Editing a nanobody against an AAA domain-containing protein

The target is an AAA domain-containing protein from Cytophagales: MYDEAQELPLVWNKLLDYVQTSMGKRPDVQGMLFLVGVQELGRGNQFFSKEEKQDLMHIAICKVLSFSGYYELEFVDQDGWPHWKNIKKLPFLNILSQETLLKMHIIEYFRQEVLGDDFEQEIGYYPNEL

The starting nanobody, numbered sequentially along its chain, is: QVQLVESGGALVQPGGSLRLSCAASGFTLSLVNVRWYRQAPGKEREWVAGMLRIGGFTSYEDSVKGRFTISRDDARNTVYLQMNSLKPEDTAVYYCNVMKGTDYWGQGTQVTVSS

Modelled complex:
């Protein structure tokens, strides 16, 4: 994962640029979690109810935090919805630190699950330019 | 090596429909974000629609929302733009675009909506 103080803000903004150029508007953290949830459900572009959007947000948070061992996938139901179990107590964090935790894990999701080895090149992040 | 070829542009009457195609070669289309742009004579090129690699999520410019639909056929390595309820203001050259290290553009396909 990227350094919180020096690298995270730069990588995060490059990731948002990457999404914005194809989406037509810049997502916030919740918008990014929504995209992760849609990917994890695997049903592609469709209408989601308000309740389903909340469920997508939940499965996205569980998935990204699973990289640090907070959640474990229990099963995927007949409709393709993943069901996660909390297996490690989440730290008590203020709102800013919770957002930083999610950003770091969302970045790791895009690196591992979406863009792969070319992650930095695909988002235009060039660490040697500093 | 990386190429995009648009096709399907035509002259149609207002209210008509067209399906544009963008055939990709030299890379796998499902591994990149794909965008449609258009450029009317004397105007700047404008974003029309996009499809994210993540989740296949699609987004549209407000004036085409509900009328245009972007889709992808992974077996044919092709993205489509279905255009319904066409209006004279939709007249433009339509381009598909991907970013893979740098921007790649097709040559464009002319859509003309005229009575």
């Amino acid at each position: 994962m990227y350094d919180e103080a020096q690298e995270l803000p730069l990588v995060w903004n490059k990731l948002l640029d990457y999404v914005q150029t194809s989406m037509g508007k810049r997502p916030d953290v919740q918008g990014m979690l929504f995209l992760v949830g849609v990917q994890e459900l695997g049903r592609g572009n469709q209408f989601f109810s308000k309740e389903e959007k909340q469920d997508l947000m939940h499965i996205a948070i569980c998935k990204v935090l699973s990289f640090s061992g907070y959640y474990e996938l229990e099963f995927v139901d007949q409709d393709g919805w993943p069901h996660w179990k909390n297996i490690k107590k989440l730290p008590f964090l203020n709102i800013l630190s919770q957002e930083t935790l999610l950003k770091m894990h969302i970045i790791e999701y895009f690196r591992q699950e979406v863009l792969g080895d070319d992650f930095e090149q695909e988002i235009g992040y060039y660490p040697n330019e500093l | 090596q990386v190429q995009l070829v648009e096709s399907g542009g035509a002259l149609v009457q207002p209210g008509g429909s067209l399906r544009l195609s963008c055939a990709a070669s030299g890379f796998t289309l499902s591994l990149v974000n794909v965008r449609w742009y258009r450029q009317a004579p004397g105007k700047e090129r404008e974003w029309v629609a996009g499809m994210l690699r993540i989740g296949g999520f699609t987004s549209y410019e407000d004036s085409v929302k509900g009328r245009f639909t972007i889709s992808r056929d992974d077996a044919r390595n092709t993205v489509y733009l279905q255009m319904n309820s066409l209006k004279p203001e939709d007249t433009a050259v339509y381009y598909c675009n991907v970013m893979k290290g740098t921007d790649y553009w097709g040559q464009g396909t002319q859509v003309t909506v005229s009575s």

All structures and binding outcomes described here are computed, not measured.

1. Arg53→Tyr/Gly55→Thr, in the nanobody's CDR2, is predicted to weaken binding greatly. In the starting design, Arg53 lies against target Val114 and Leu115 and hydrogen-bonds to the Val114 backbone, while the Gly55 backbone bonds to target Gln39. The variant cannot be placed reliably on the target. A rigid ring at 53 or a branched side chain at 55 may fit poorly, but their effects cannot be separated. The start remains the running best.

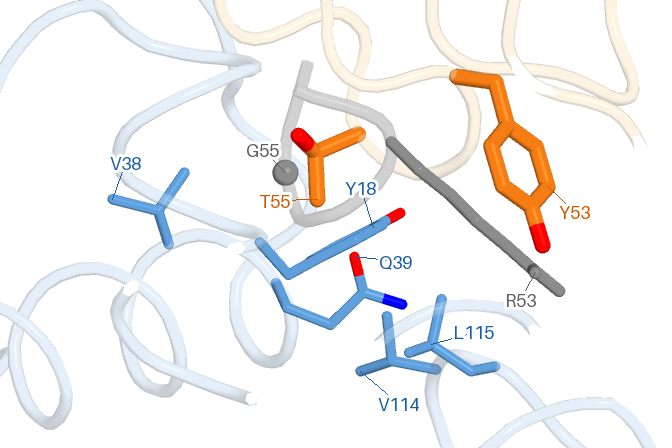
Arg53→Tyr/Gly55→Thr, with old side chains in gray, new ones in orange, and target residues including Gln39, Val114 and Leu115 in blue. Only one of the repeated predictions is pictured each time, with dashes for its possible hydrogen bonds; the text goes by what most predictions agree on, which may be fewer bonds.

2. Met99→Leu, in CDR3, leaves predicted binding essentially unchanged. Methionine has no consistent contact with the target, and leucine only grazes target Glu122. Exchanging hydrophobic side chains at this margin seems to matter little, and the edit is not kept.

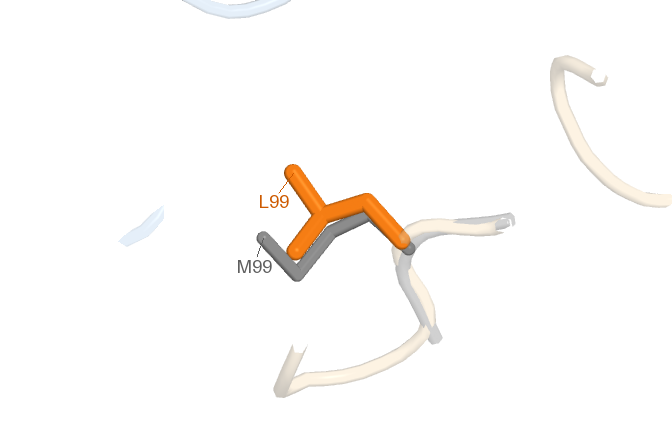
Met99→Leu, with no target residue close enough to be drawn.

3. Gly55→Ala is predicted to stabilize the complex greatly and gives the new running best. The backbone hydrogen bond to target Gln39 survives, and alanine adds packing against target Val38 and Gln39, although binder Thr58 loses its packing with target Asn45. The methyl group probably fills a small space beside the target helix, and it may also make the loop less flexible.

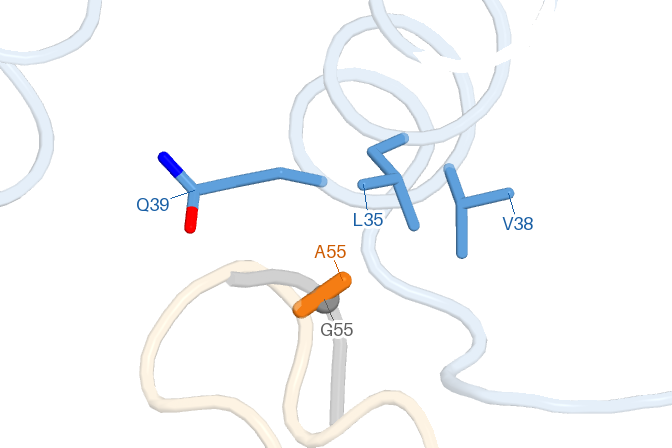
Gly55→Ala beside target Leu35, Val38 and Gln39.

4. Arg35→Lys/Ile54→Thr/Lys100→Arg comes out far behind in the prediction and is dropped. In the running best, CDR1 Arg35 meets target Thr21 and Ser22, and CDR2 Ile54 nestles among target Leu35, Val36, Gln39, Phe110 and Val114. The variant docks differently, with Thr54 hydrogen-bonded to target His58 and the other new side chains making only faint contact. Placing a smaller, polar residue against a largely hydrophobic patch is a plausible cause, though that edit is not isolated.

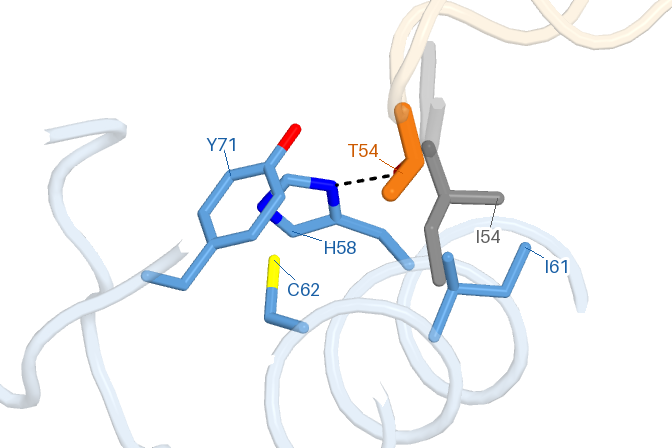
Ile54→Thr near target His58, Ile61, Cys62 and Tyr71, with the old binder laid onto the new pose.

5. Gly50→Thr/Gly101→Pro is computed to be highly unfavorable, so both glycines stay. Gly50 in CDR2 brushes target Ser22, and Gly101 in CDR3 brushes target Gln121 and Glu122. The variant adopts another binding mode, with Thr50 against target Phe67 and Ser68. Such slight original contacts do not explain the loss, which may instead reflect crowding or altered backbone geometry.

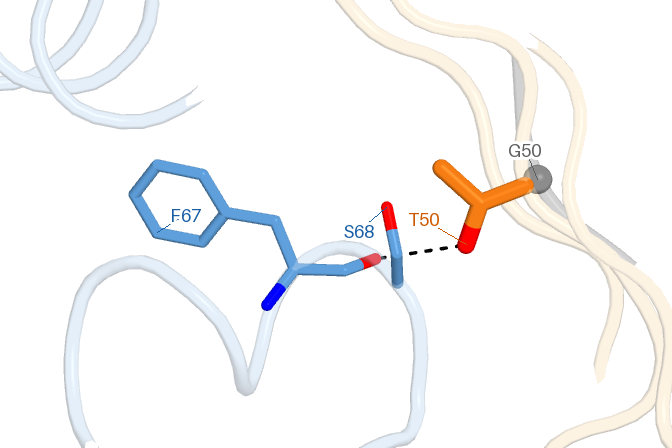
Gly50→Thr near target Phe67 and Ser68, with the old binder laid onto the new pose.

6. Arg35→Lys/Leu52→Gln/Ala55→Asp is predicted to destabilize the complex severely and is discarded. No dependable model of the complex emerges. Before the edits, Arg35 hydrogen-bonds to target Ser22, Leu52 rests on target Val19, Ser22 and Leu35, and Ala55 adjoins target Val38. Burying an amide or a charge beside nonpolar side chains costs favorable interactions with water, which may contribute here.

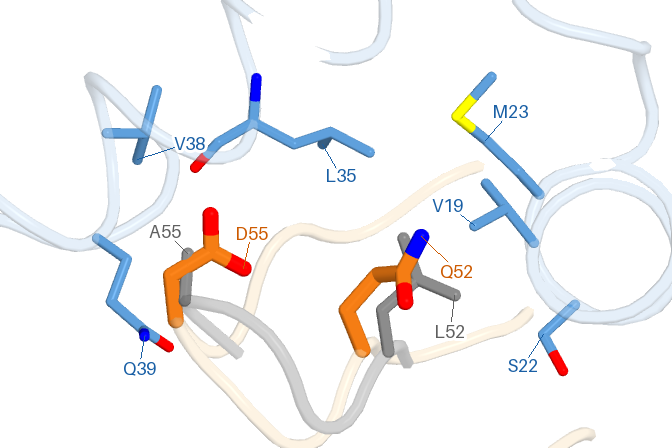
Leu52→Gln/Ala55→Asp near target Val19, Leu35, Val38 and Gln39, with the variant laid onto the earlier pose.

7. With Phe57→Arg/Gly101→Ile, the design falls far behind in the prediction, and the running best stands. Phe57 in CDR2 sets its ring against target Phe34, Leu35 and Asn45, whereas Gly101 is peripheral. The variant finds no convincing placement. Arginine is probably a poor substitute on this mostly nonpolar surface, but added bulk at 101 could also be responsible.

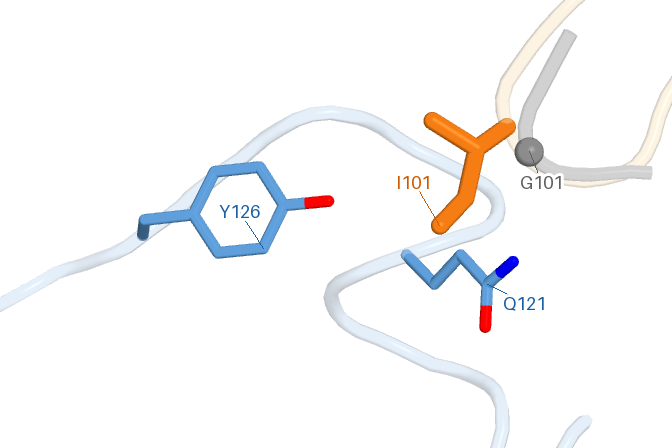
Gly101→Ile near target Gln121 and Tyr126, with the variant laid onto the earlier pose.

8. Arg53→Gln/Ile54→Leu/Ser59→Thr, all in CDR2, is predicted to weaken binding sharply and is not kept. In the running best, Arg53 forms a salt bridge with target Asp118, and Ser59 leans on target Met23. The nanobody now shifts, leaving all three new residues with glancing contacts elsewhere. Binder Asn33 also loses a hydrogen bond to target Tyr18, and binder Arg35 its packing with target Thr21 and Ser22. Neutral glutamine cannot form the salt bridge, which may be part of the reason.

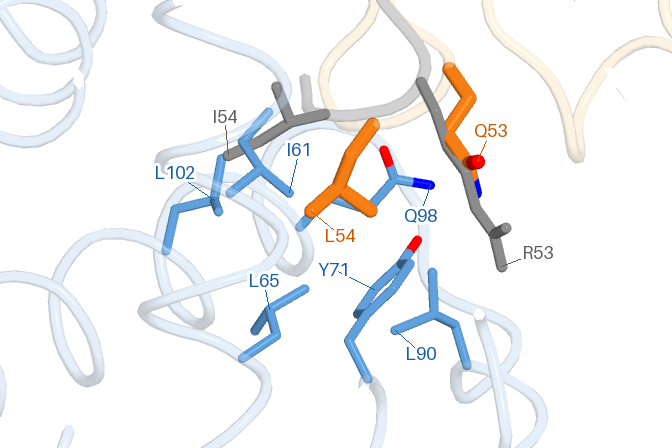
Arg53→Gln/Ile54→Leu near target Ile61, Leu65 and Tyr71, with the old binder laid onto the new pose.

9. Leu31→Lys, in CDR1, is computed to be about neutral. Neither side chain engages the target consistently, which probably explains why even a new charge makes little difference. The running best keeps leucine.

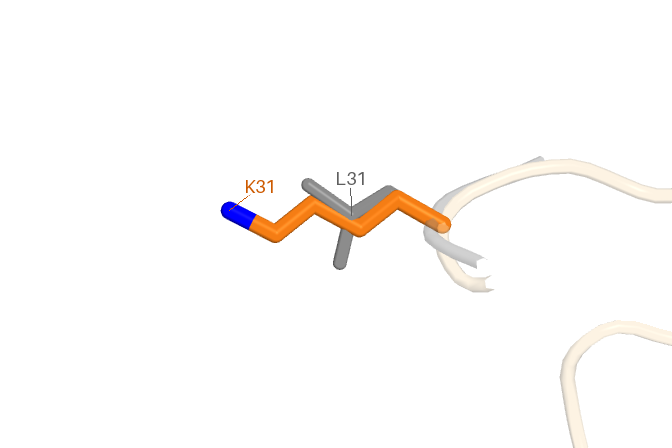
Leu31→Lys, with no target residue near enough to appear.

10. Arg53→His/Ile54→Leu/Ser59→Asn comes out behind in the prediction and is set aside. His53 keeps the hydrogen bond to the target Val114 backbone but loses target Leu115 and the Asp118 salt bridge. Leu54 occupies the same patch as isoleucine without reaching target Val36, and binder Leu52 loses target Val19. Asn59 gains a hydrogen bond to the target Met23 backbone, apparently too little to offset these losses.

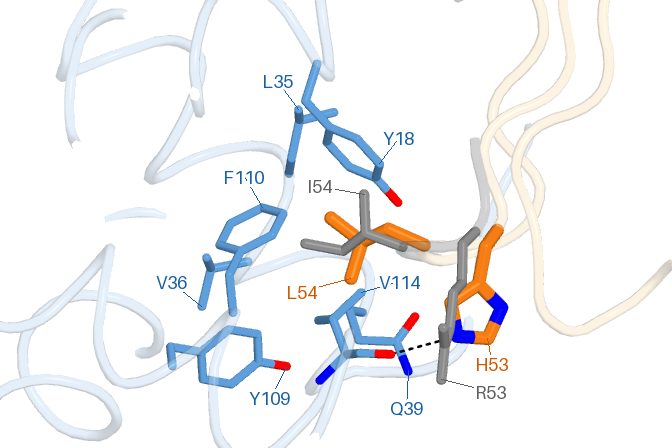
Arg53→His/Ile54→Leu among target residues including Leu35, Val36, Phe110 and Val114.

11. Asn33→Gly/Leu52→Ile/Thr58→Gln is computed to be very unfavorable, and none of the edits carries forward. Asn33 in CDR1 hydrogen-bonds to target Tyr18 and Ser22, Leu52 packs nearby, and Thr58 bonds to target Asn45. The variant's position on the target is uncertain. Glycine removes the hydrogen-bonding amide at 33, a likely cost, although different branching at 52 and extra length at 58 may matter too.

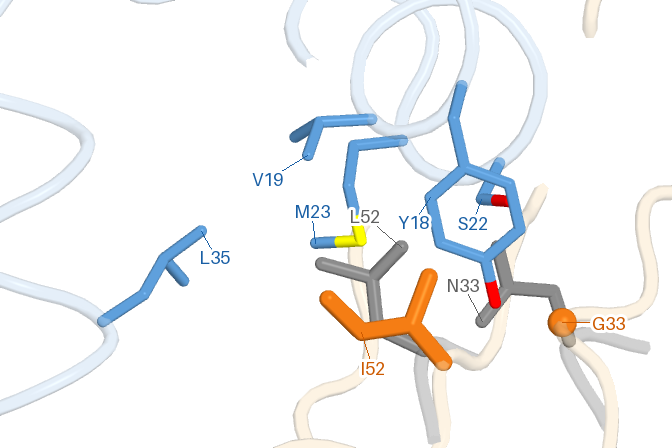
Asn33→Gly/Leu52→Ile with target Tyr18, Val19, Ser22, Met23 and Leu35.

12. Ala55→Ser/Ser59→Asn is predicted to strengthen binding and becomes the running best. Ser55 preserves alanine's contacts and adds a hydrogen bond to the target Gln39 backbone. Asn59 still lies against target Met23 and now bonds to its backbone. Binder framework Trp47 gains a bond to the target Ser22 backbone, while binder Ile54 loses target Val36. Both new side chains seem well placed to meet backbone polar groups, so neither takes sole credit.

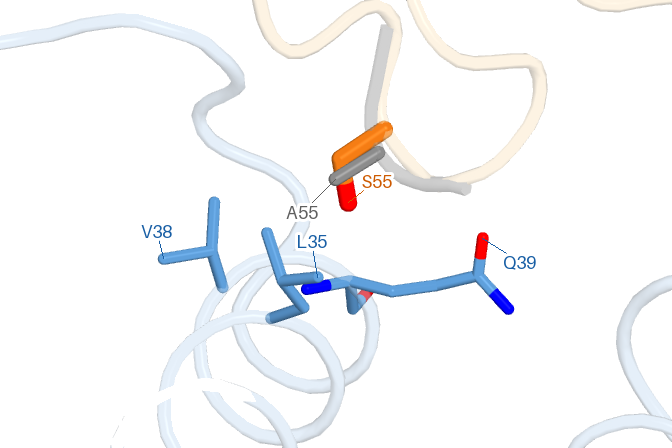
Ala55→Ser beside target Leu35, Val38 and Gln39.

13. On its own, Leu52→Met is predicted to destabilize the complex, so leucine stays. Both residues contact target Val19 and Met23, but methionine trades target Leu35 for Tyr18. Binder Asn33 loses its hydrogen bond to the target Tyr18 backbone, although binder Arg35 gains one to target Ser22. Branched leucine appears to bridge the helical surfaces bearing Val19 and Leu35 better than flexible methionine does.

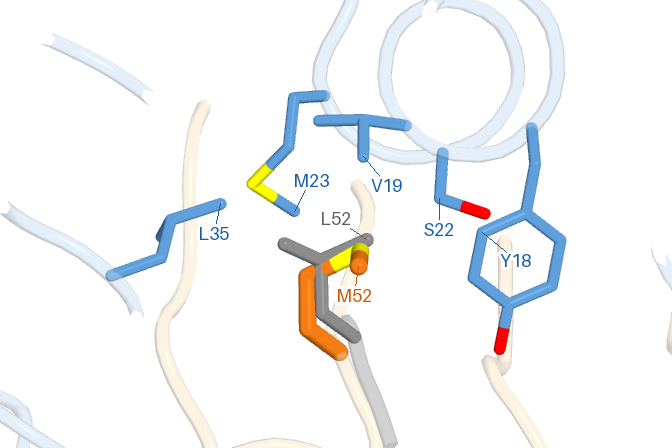
Leu52→Met among target Tyr18, Val19, Ser22, Met23 and Leu35.

14. Ser55→Ala/Gly56→Ala/Met99→Lys comes out ahead in the prediction and is the new running best. Ala55 gives up serine's extra hydrogen bond, while positions 56 and 99 still only skim target Asn45 and Glu122, respectively. Binder Arg35 gains a bond to target Ser22 but loses packing with Thr21. Binder Phe57 gains contact with target Asn45, and binder Trp47 loses its bond to the Ser22 backbone. These exchanges do not clearly explain the gain. Ala56 may stiffen CDR2, or Lys99 may be attracted to acidic Glu122.

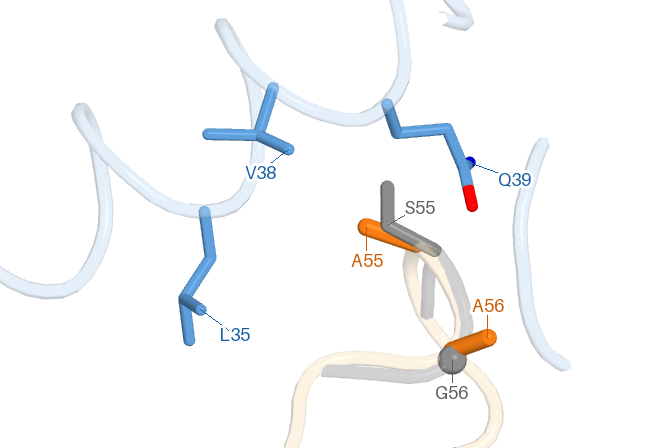
Ser55→Ala/Gly56→Ala beside target Leu35, Val38 and Gln39.

15. Gly50→Thr/Ile54→Thr is predicted to weaken binding drastically, leaving the running best unchanged. Gly50 sits at the edge of target Ser22, and Ile54 fills the patch around target Leu35, Phe110 and Val114. With both threonines, no reliable arrangement is found. Each edit also appears in an earlier unfavorable variant, but never alone, so lost hydrophobic packing at 54 and crowding at 50 both remain possible causes.

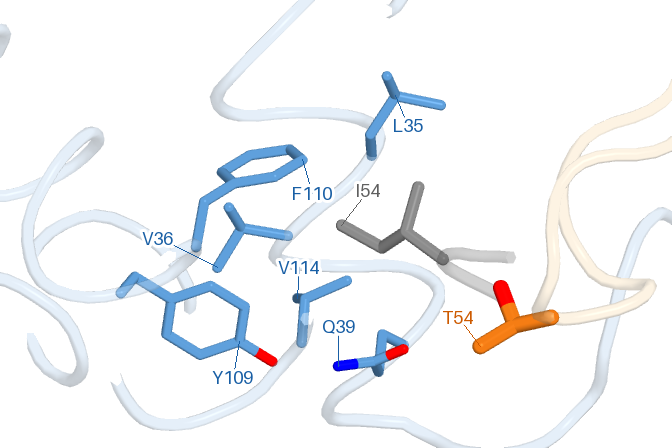
Ile54→Thr near target Leu35, Val36, Phe110 and Val114, with the variant laid onto the earlier pose.

The overall best is variant 14, which differs from the start by Gly55→Ala/Gly56→Ala/Ser59→Asn/Met99→Lys. It comes out far ahead of the start in the prediction, with a confidently modelled interface.

Its sequence is: QVQLVESGGALVQPGGSLRLSCAASGFTLSLVNVRWYRQAPGKEREWVAGMLRIAAFTNYEDSVKGRFTISRDDARNTVYLQMNSLKPEDTAVYYCNVKKGTDYWGQGTQVTVSS

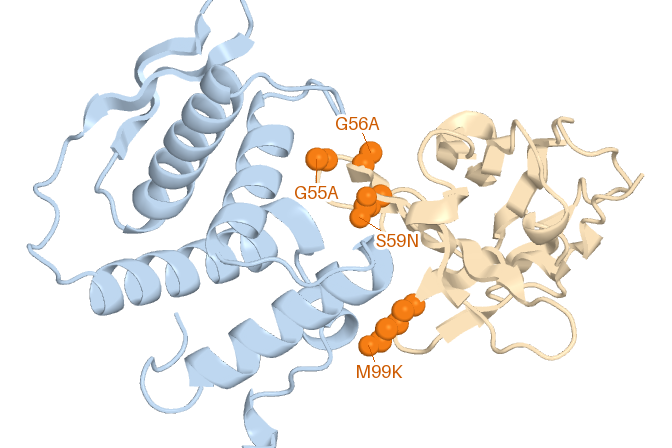
The final complex, with the target pale blue, the binder pale orange, and side chains that differ from the start as orange spheres.

Against this target, the predictions favor a hydrophobic core supplied by CDR2. Binder Leu52 spans target Val19, Met23 and Leu35, binder Ile54 fills the patch around target Val36, Phe110 and Val114, and binder Phe57 covers target Phe34 and Leu35. Position 55 does best with a small side chain against target Val38 and Gln39. Alanine there gives the clearest isolated gain, and serine is also accommodated.

Around this core, the favored designs keep polar partners. Binder Asn33 and Arg35 hydrogen-bond along the target helix from Tyr18 to Ser22, Arg53 pairs with target Asp118, Thr58 bonds to target Asn45, and Asn59 reaches the target Met23 backbone. Framework Trp47 adds packing from target Ser22 to Gly24. Binder Ala56, Asn59 and Lys99 are supported only as parts of combinations.

The predictions disfavor methionine at binder position 52. With less certainty about individual edits, they also disfavor combinations that make 52, 54 or 57 polar, put threonine or aspartate at 55, replace Asn33, Arg35 or Arg53, or enlarge Gly50 or Gly101.